Nanobody mutations against a Methylobacterium DUF6894 protein

An arginine on a target loop, held by two nanobody aspartates, is the landmark of this site on a DUF6894 domain-containing protein from Methylobacterium. All structures here are modeled, and the effects on binding are estimates that no experiment has tested.

Target sequence, possibly one domain of the protein: MPRYYFDVQNGDMVCDDRGTECPDLNGVKRHMKELIASLIWNTIQSHRDQLVCRILVRDQNGNVIYMSAVSYNGAWVDFSTRAA

Starting nanobody: QVQLVESGGGPVEAGGSLRLSCAASGRTSSISAFAWFRQAPGKEREFLSVLAWDDGRTSIADSVKGRFTMSRDPAKITVYLQMNGLKPEDTAVYYCAAISFGLPYLVKSANWYYDWGQGTQVTVSS

Computed backbone of the complex, before any changes:
Amino acid sequence: MPRYYFDVQNGDMVCDDRGTECPDLNGVKRHMKELIASLIWNTIQSHRDQLVCRILVRDQNGNVIYMSAVSYNGAWVDFSTRAA
Amino acid sequence: QVQLVESGGGPVEAGGSLRLSCAASGRTSSISAFAWFRQAPGKEREFLSVLAWDDGRTSIADSVKGRFTMSRDPAKITVYLQMNGLKPEDTAVYYCAAISFGLPYLVKSANWYYDWGQGTQVTVSS
Repeated sequence: MPRYYFDVQNGDMVCDDRGTECPDLNGVKRHMKELIASLIWNTIQSHRDQLVCRILVRDQNGNVIYMSAVSYNGAWVDFSTRAA
Repeated sequence: QVQLVESGGGPVEAGGSLRLSCAASGRTSSISAFAWFRQAPGKEREFLSVLAWDDGRTSIADSVKGRFTMSRDPAKITVYLQMNGLKPEDTAVYYCAAISFGLPYLVKSANWYYDWGQGTQVTVSS
């Protein structure tokens, strides 16, 4: 089963040293969704409203075969002060 | 939500050894990795080692490779830093950090770590 590596970049690179065996591209996308959910959850649990990063998927030869951009941004809105 | 308590620091002669411990408590089930950092006076925080919690694999910074090793006790939710051949340059406050990344990546950048201990002082005399 092919192995893929899901690196996370936000200025600094977090390299996936272990990788994940995926039978096909649907498996790659499934793992990608799990990683994205984990990153957003970690951001929320850490009381942060912002996450901006890229996920780079590498094959066993080191070739980047897929890239995803992830952005989560939240802010408090105060309608009472904006009416002025 | 996660509390980290370092211990095992103190004064030591050059060439000596210390074993630092970091015990985690609270909501520990989501921790994916532990790391050790240190900060010497007037310097930026330096990465030393990281341990992935699922299988215990580690990465050690080149500056201390061969002298420092990281290990764990899964039953106690505790990680260790074994420091051998200590030098005066190793004098610093040593910090334990943990991350709930969701996946057990060997995360080396301090910016990703949100849970930190208060630190333990290591002082190496010549």

Numbering runs sequentially along each chain, without an antibody scheme. In the binder's CDR2 loop, D54 and D55 form salt bridges with that arginine, R18, and R57 pairs with target D17. In CDR3, F101, L103, Y105, V107 and W112 cover a largely nonpolar surface that includes target V8, V14, L35 and L39. Each trial mutates the template, the best design so far, and is compared with it.

1. What does L106->N in CDR3 do? Result: It is predicted to weaken binding greatly. The leucine only grazes target D17, yet the asparagine variant cannot be placed reliably on the target. So slight a contact does not explain so large a loss.

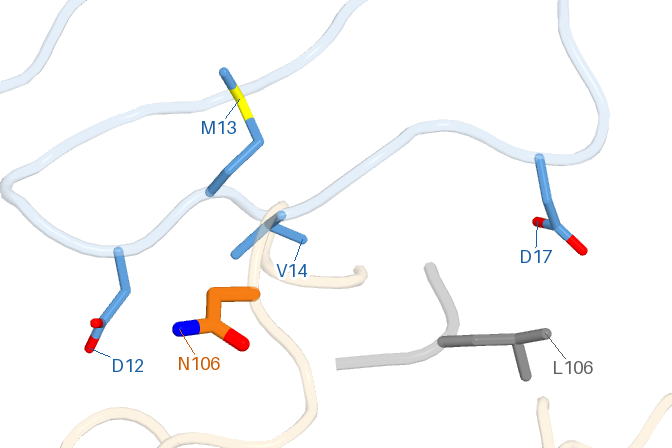
L106->N laid onto the template's pose, with the old side chain gray, the new one orange, and target D12, M13, V14 and D17 blue. Dashes in these pictures mark polar contacts in a single prediction; the description keeps to bonds found in a majority of the models.

2. How does the binder fare with D55->P in CDR2 plus S100->Y and Y114->Q in CDR3? Result: It is a much poorer predicted binder. In the template, D55 pairs with target R18, S100 brushes target N42, and Y114 rests on target N42 and S46. The variant's contacts are uncertain. Proline cannot keep the salt bridge, but the blame cannot be assigned to one mutation.

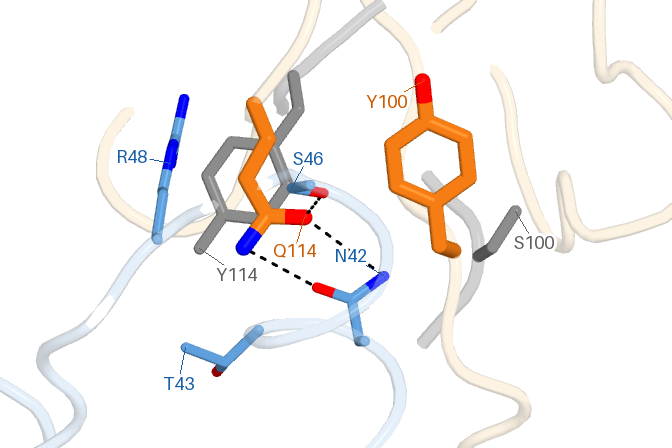
Y114->Q and S100->Y with target N42, T43, S46 and R48.

3. What follows from D54->R in CDR2 with I99->F and Y114->F in CDR3? Result: Predicted binding weakens sharply. D54 forms a salt bridge with target R18, while I99 lightly touches target N42, against which Y114 also lies. No dependable pose emerges. Repulsion between the new arginine and R18 is plausible, though either phenylalanine could contribute.

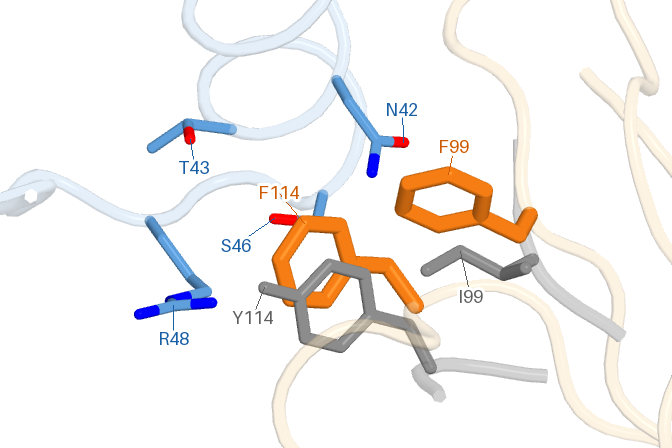
Y114->F and I99->F with target N42, T43, S46 and R48.

4. How does L106->V compare with the template? Result: The variant is a far poorer predicted binder. Its placement is unresolved, and leucine's faint contact with target D17 again explains little. Since both polar asparagine and nonpolar valine fall short, leucine's shape may support the CDR3 loop itself.

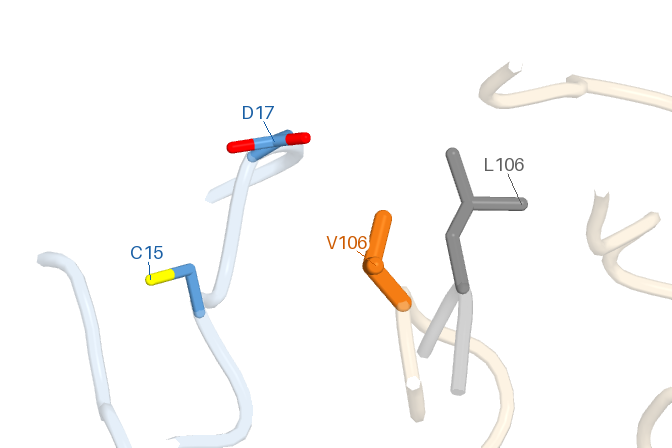
L106->V near target C15 and D17.

5. What is the effect of Y105->L in CDR3? Result: It is predicted to weaken binding greatly. The tyrosine hydrogen-bonds to the backbone of target F6 and lies against V14 and D16. Leucine's side chain cannot make that bond, which may matter in this template, but the variant has no trustworthy pose to confirm it.

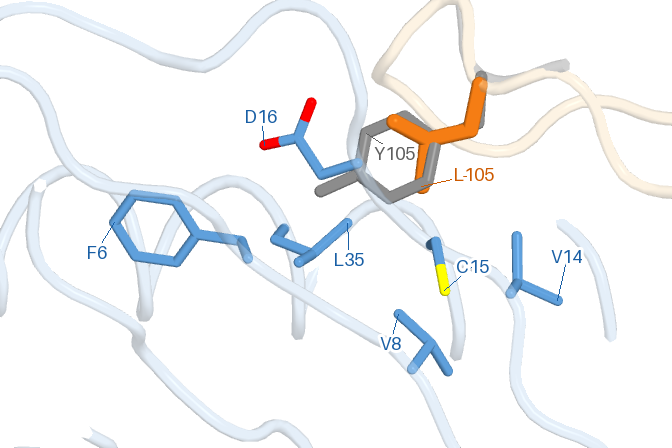
Y105->L among target F6, V8, V14, D16 and L35.

6. What happens with V107->T in CDR3? Result: This is a poorer predicted binder. The valine sits against target V14, whereas threonine's position is uncertain. The two have similar shapes, so the likely cost is a hydroxyl group beside a nonpolar partner.

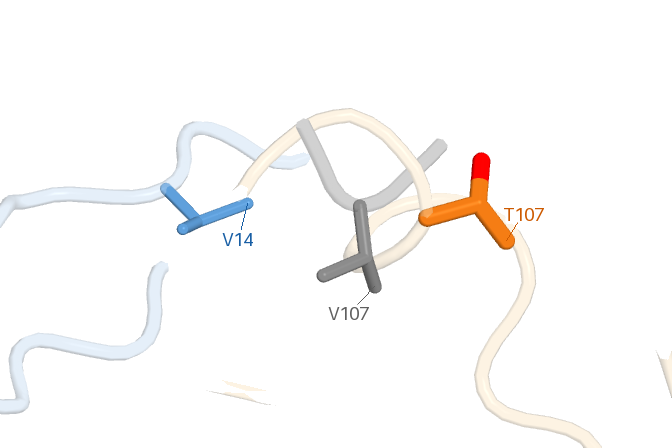
V107->T beside target V14.

7. Does Y105->R change the prediction? Result: Yes, it is predicted to weaken binding. Arginine could in principle pair with target D16, but no reliable pose shows this. A flexible, charged side chain may replace the ring poorly against target V14.

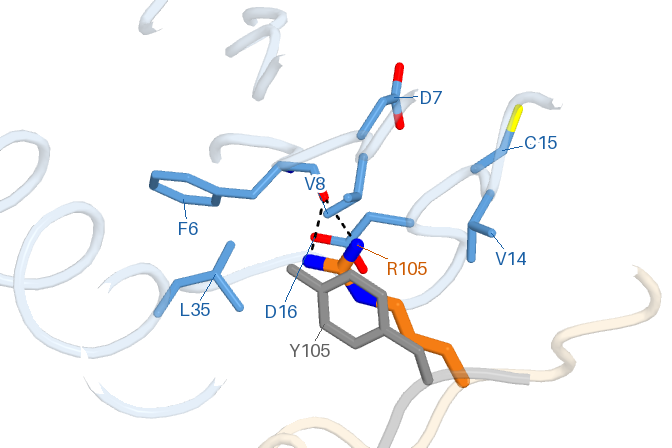
Y105->R among target F6, D7, V8, V14 and D16.

8. What does R27->S in CDR1 do? Result: Predicted binding is about the same. Neither arginine nor serine keeps a steady contact with the target, which probably explains the indifference. The template retains R27.

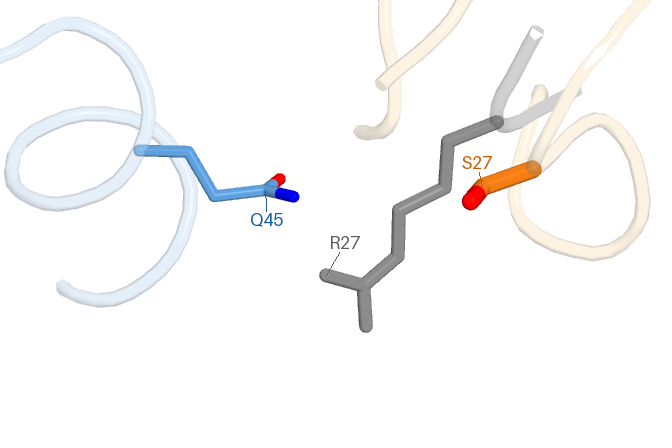
R27->S with target Q45.

9. How does Y105->N fare? Result: It gives a poorer predicted binder. Asparagine can form hydrogen bonds, but may be too short and polar to stand in for tyrosine at target F6, V14 and D16. Its own contacts remain unresolved.

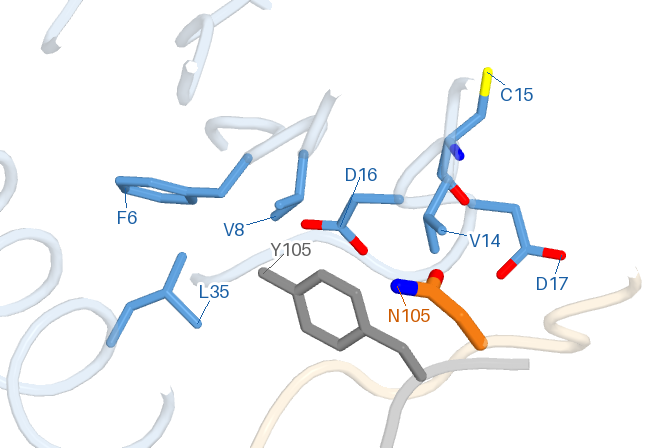
Y105->N among target F6, V8, V14, D16 and L35.

10. What comes of G102->Y in CDR3? Result: It is predicted to strengthen binding. Glycine scarcely reaches target S38, whereas tyrosine lies along helical residues H31, L35 and S38 and adds a backbone hydrogen bond to S38. This coverage apparently outweighs the contacts lost between binder F101, L103 and Y114 and target L39, L35 and S46, respectively. Y102 joins the template.

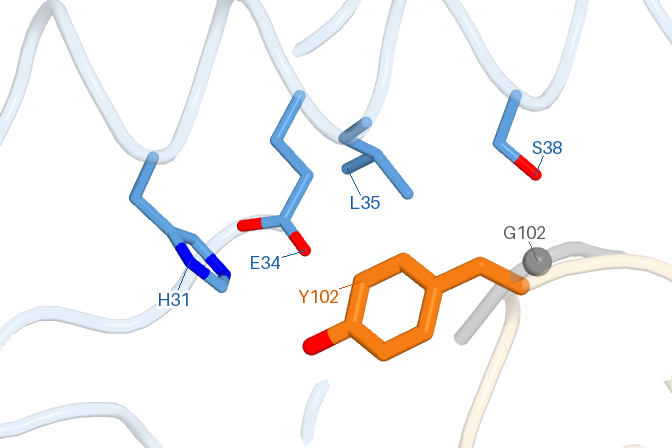
G102->Y with target H31, E34, L35 and S38.

11. What do Y102->T, Y105->F and N111->Q, all in CDR3, do together? Result: They make a much poorer predicted binder. Threonine removes the ring lying on the target helix, phenylalanine lacks the hydroxyl for bonding to target F6, and glutamine replaces a residue that only skims target D12. With no dependable pose, their shares in the loss are unknown.

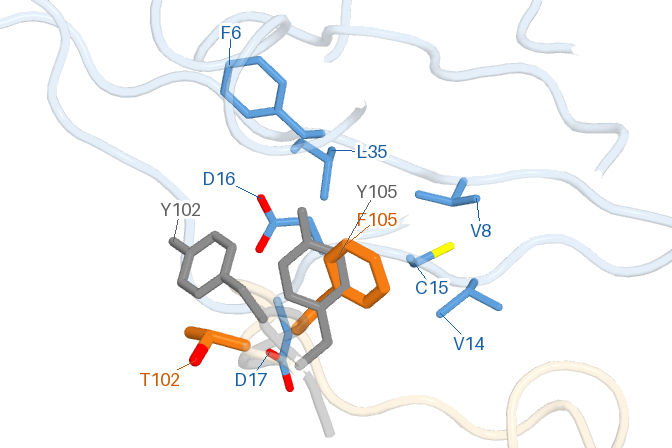
Y105->F and Y102->T with target F6, V8, V14, D16 and L35.

12. What about Y105->I? Result: A large weakening of binding is predicted. Tyrosine still bonds to the backbone of target F6 and touches V14 and D16, while the isoleucine variant has no settled placement. Loss of that bond, or branching close to the binder's backbone, may be responsible.

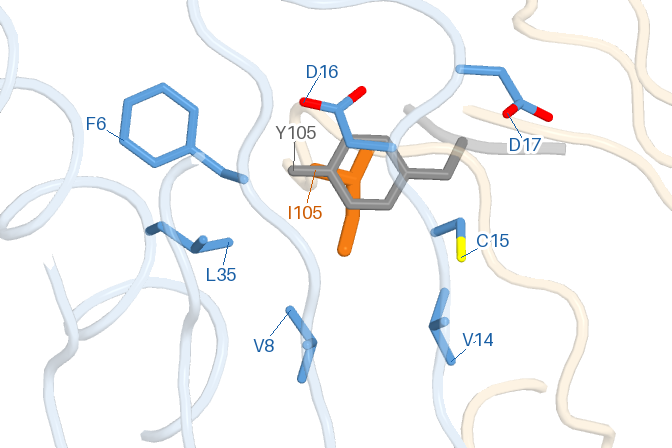
Y105->I among target F6, V8, V14, D16 and L35.

13. How do S100->K, F101->L and Y105->L in CDR3 fare together? Result: The variant is a better predicted binder, and all three enter the template. K100 grazes target S38, where serine had no steady contact. L101 keeps phenylalanine's contact with target N42 and adds L39. L105 stays against target V14 and D16 but loses the F6 hydrogen bond. Elsewhere, binder Y102 gains a hydrogen bond to target H31, and L103 settles against target F6 and L35, while binder D55 and L106 lose their contacts with target R18 and D17. Improved nonpolar packing may explain the gain, though no single mutation can be credited. Y105->L alone fares badly in trial 5, so its effect seems to depend on its neighbors.

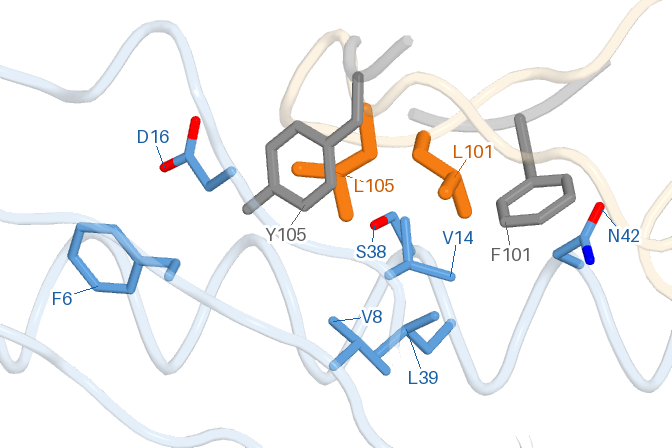
Y105->L and F101->L with target F6, V14, D16, L39 and N42.

14. What does Y114->V in CDR3 do? Result: It is predicted to strengthen binding, and the template takes V114. Tyrosine touches target N42, Q45 and S46, while valine keeps only Q45 and S46. A compact side chain may fit this helical surface more easily, but no new contact accounts for the gain.

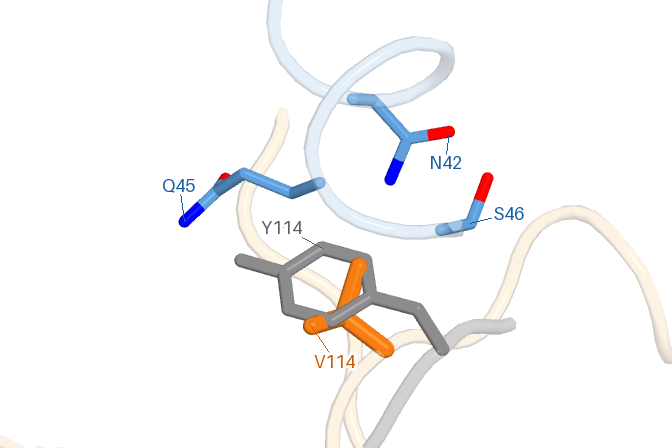
Y114->V beside target N42, Q45 and S46.

15. How does Y102->Q compare? Result: It is a far poorer predicted binder. The tyrosine hydrogen-bonds to target H31, lies against H31, E34 and L35, and has a backbone hydrogen bond to S38. The variant cannot be placed with confidence. Glutamine also offers hydrogen bonds, so the ring's breadth and rigidity probably matter.

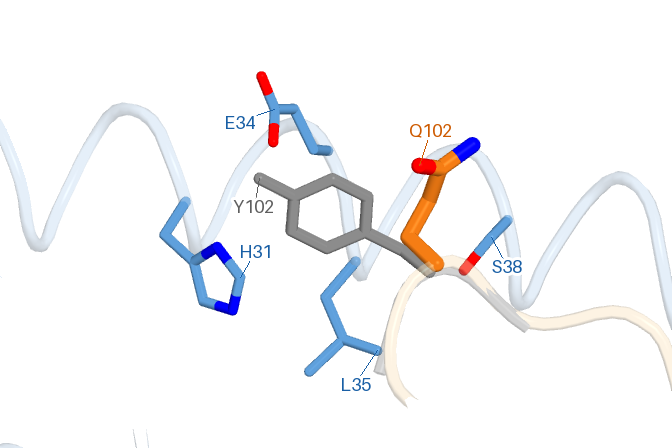
Y102->Q with target H31, E34, L35 and S38.

16. What is the effect of L101->G? Result: Binding is predicted to weaken greatly. Leucine rests against target L39 and N42, and the glycine variant has no reliable pose. Removing the side chain presumably forfeits that packing and may loosen the loop.

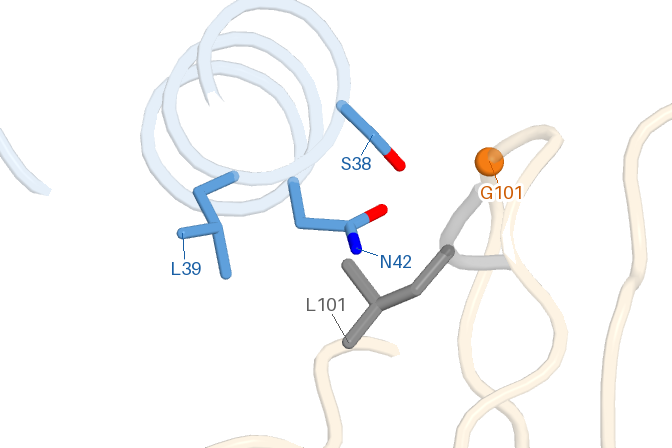
L101->G near target S38, L39 and N42.

The best design comes from trial 14 and is a far better predicted binder than the start. It carries S100->K, F101->L, G102->Y, Y105->L and Y114->V.

Final nanobody: QVQLVESGGGPVEAGGSLRLSCAASGRTSSISAFAWFRQAPGKEREFLSVLAWDDGRTSIADSVKGRFTMSRDPAKITVYLQMNGLKPEDTAVYYCAAIKLYLPLLVKSANWYVDWGQGTQVTVSS

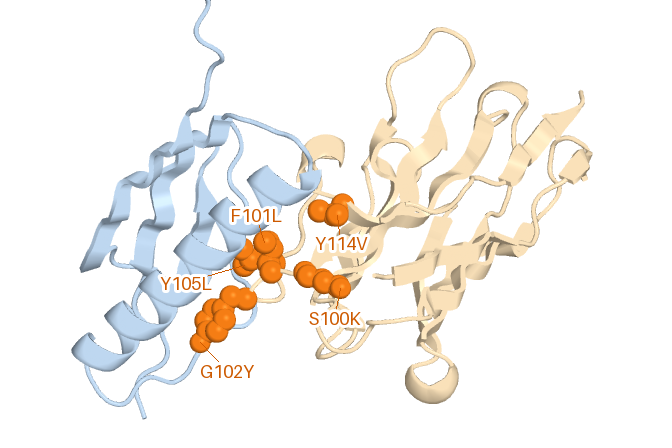
The final complex, with the target pale blue, the binder pale orange, and side chains that differ from the start as orange spheres.

Against this target, the predictions favor a largely nonpolar CDR3 with a tyrosine at binder position 102, covering target H31, E34 and L35. Around it, binder L101 meets target L39 and N42, L103 meets F6 and L35, and L105 meets V8, V14 and D16. Binder W112, never varied, covers target V8, N10 and L39. Valine is preferred to tyrosine at 114, against target Q45 and S46, and acidic D54 keeps the salt bridge to target R18.

The predictions also favor keeping leucine at binder position 106 and valine at 107, and avoiding glycine at 101, glycine or glutamine at 102, and arginine, asparagine or isoleucine at 105. Leucine at 105 is supported only alongside K100, L101 and Y102, so those residues are best carried together.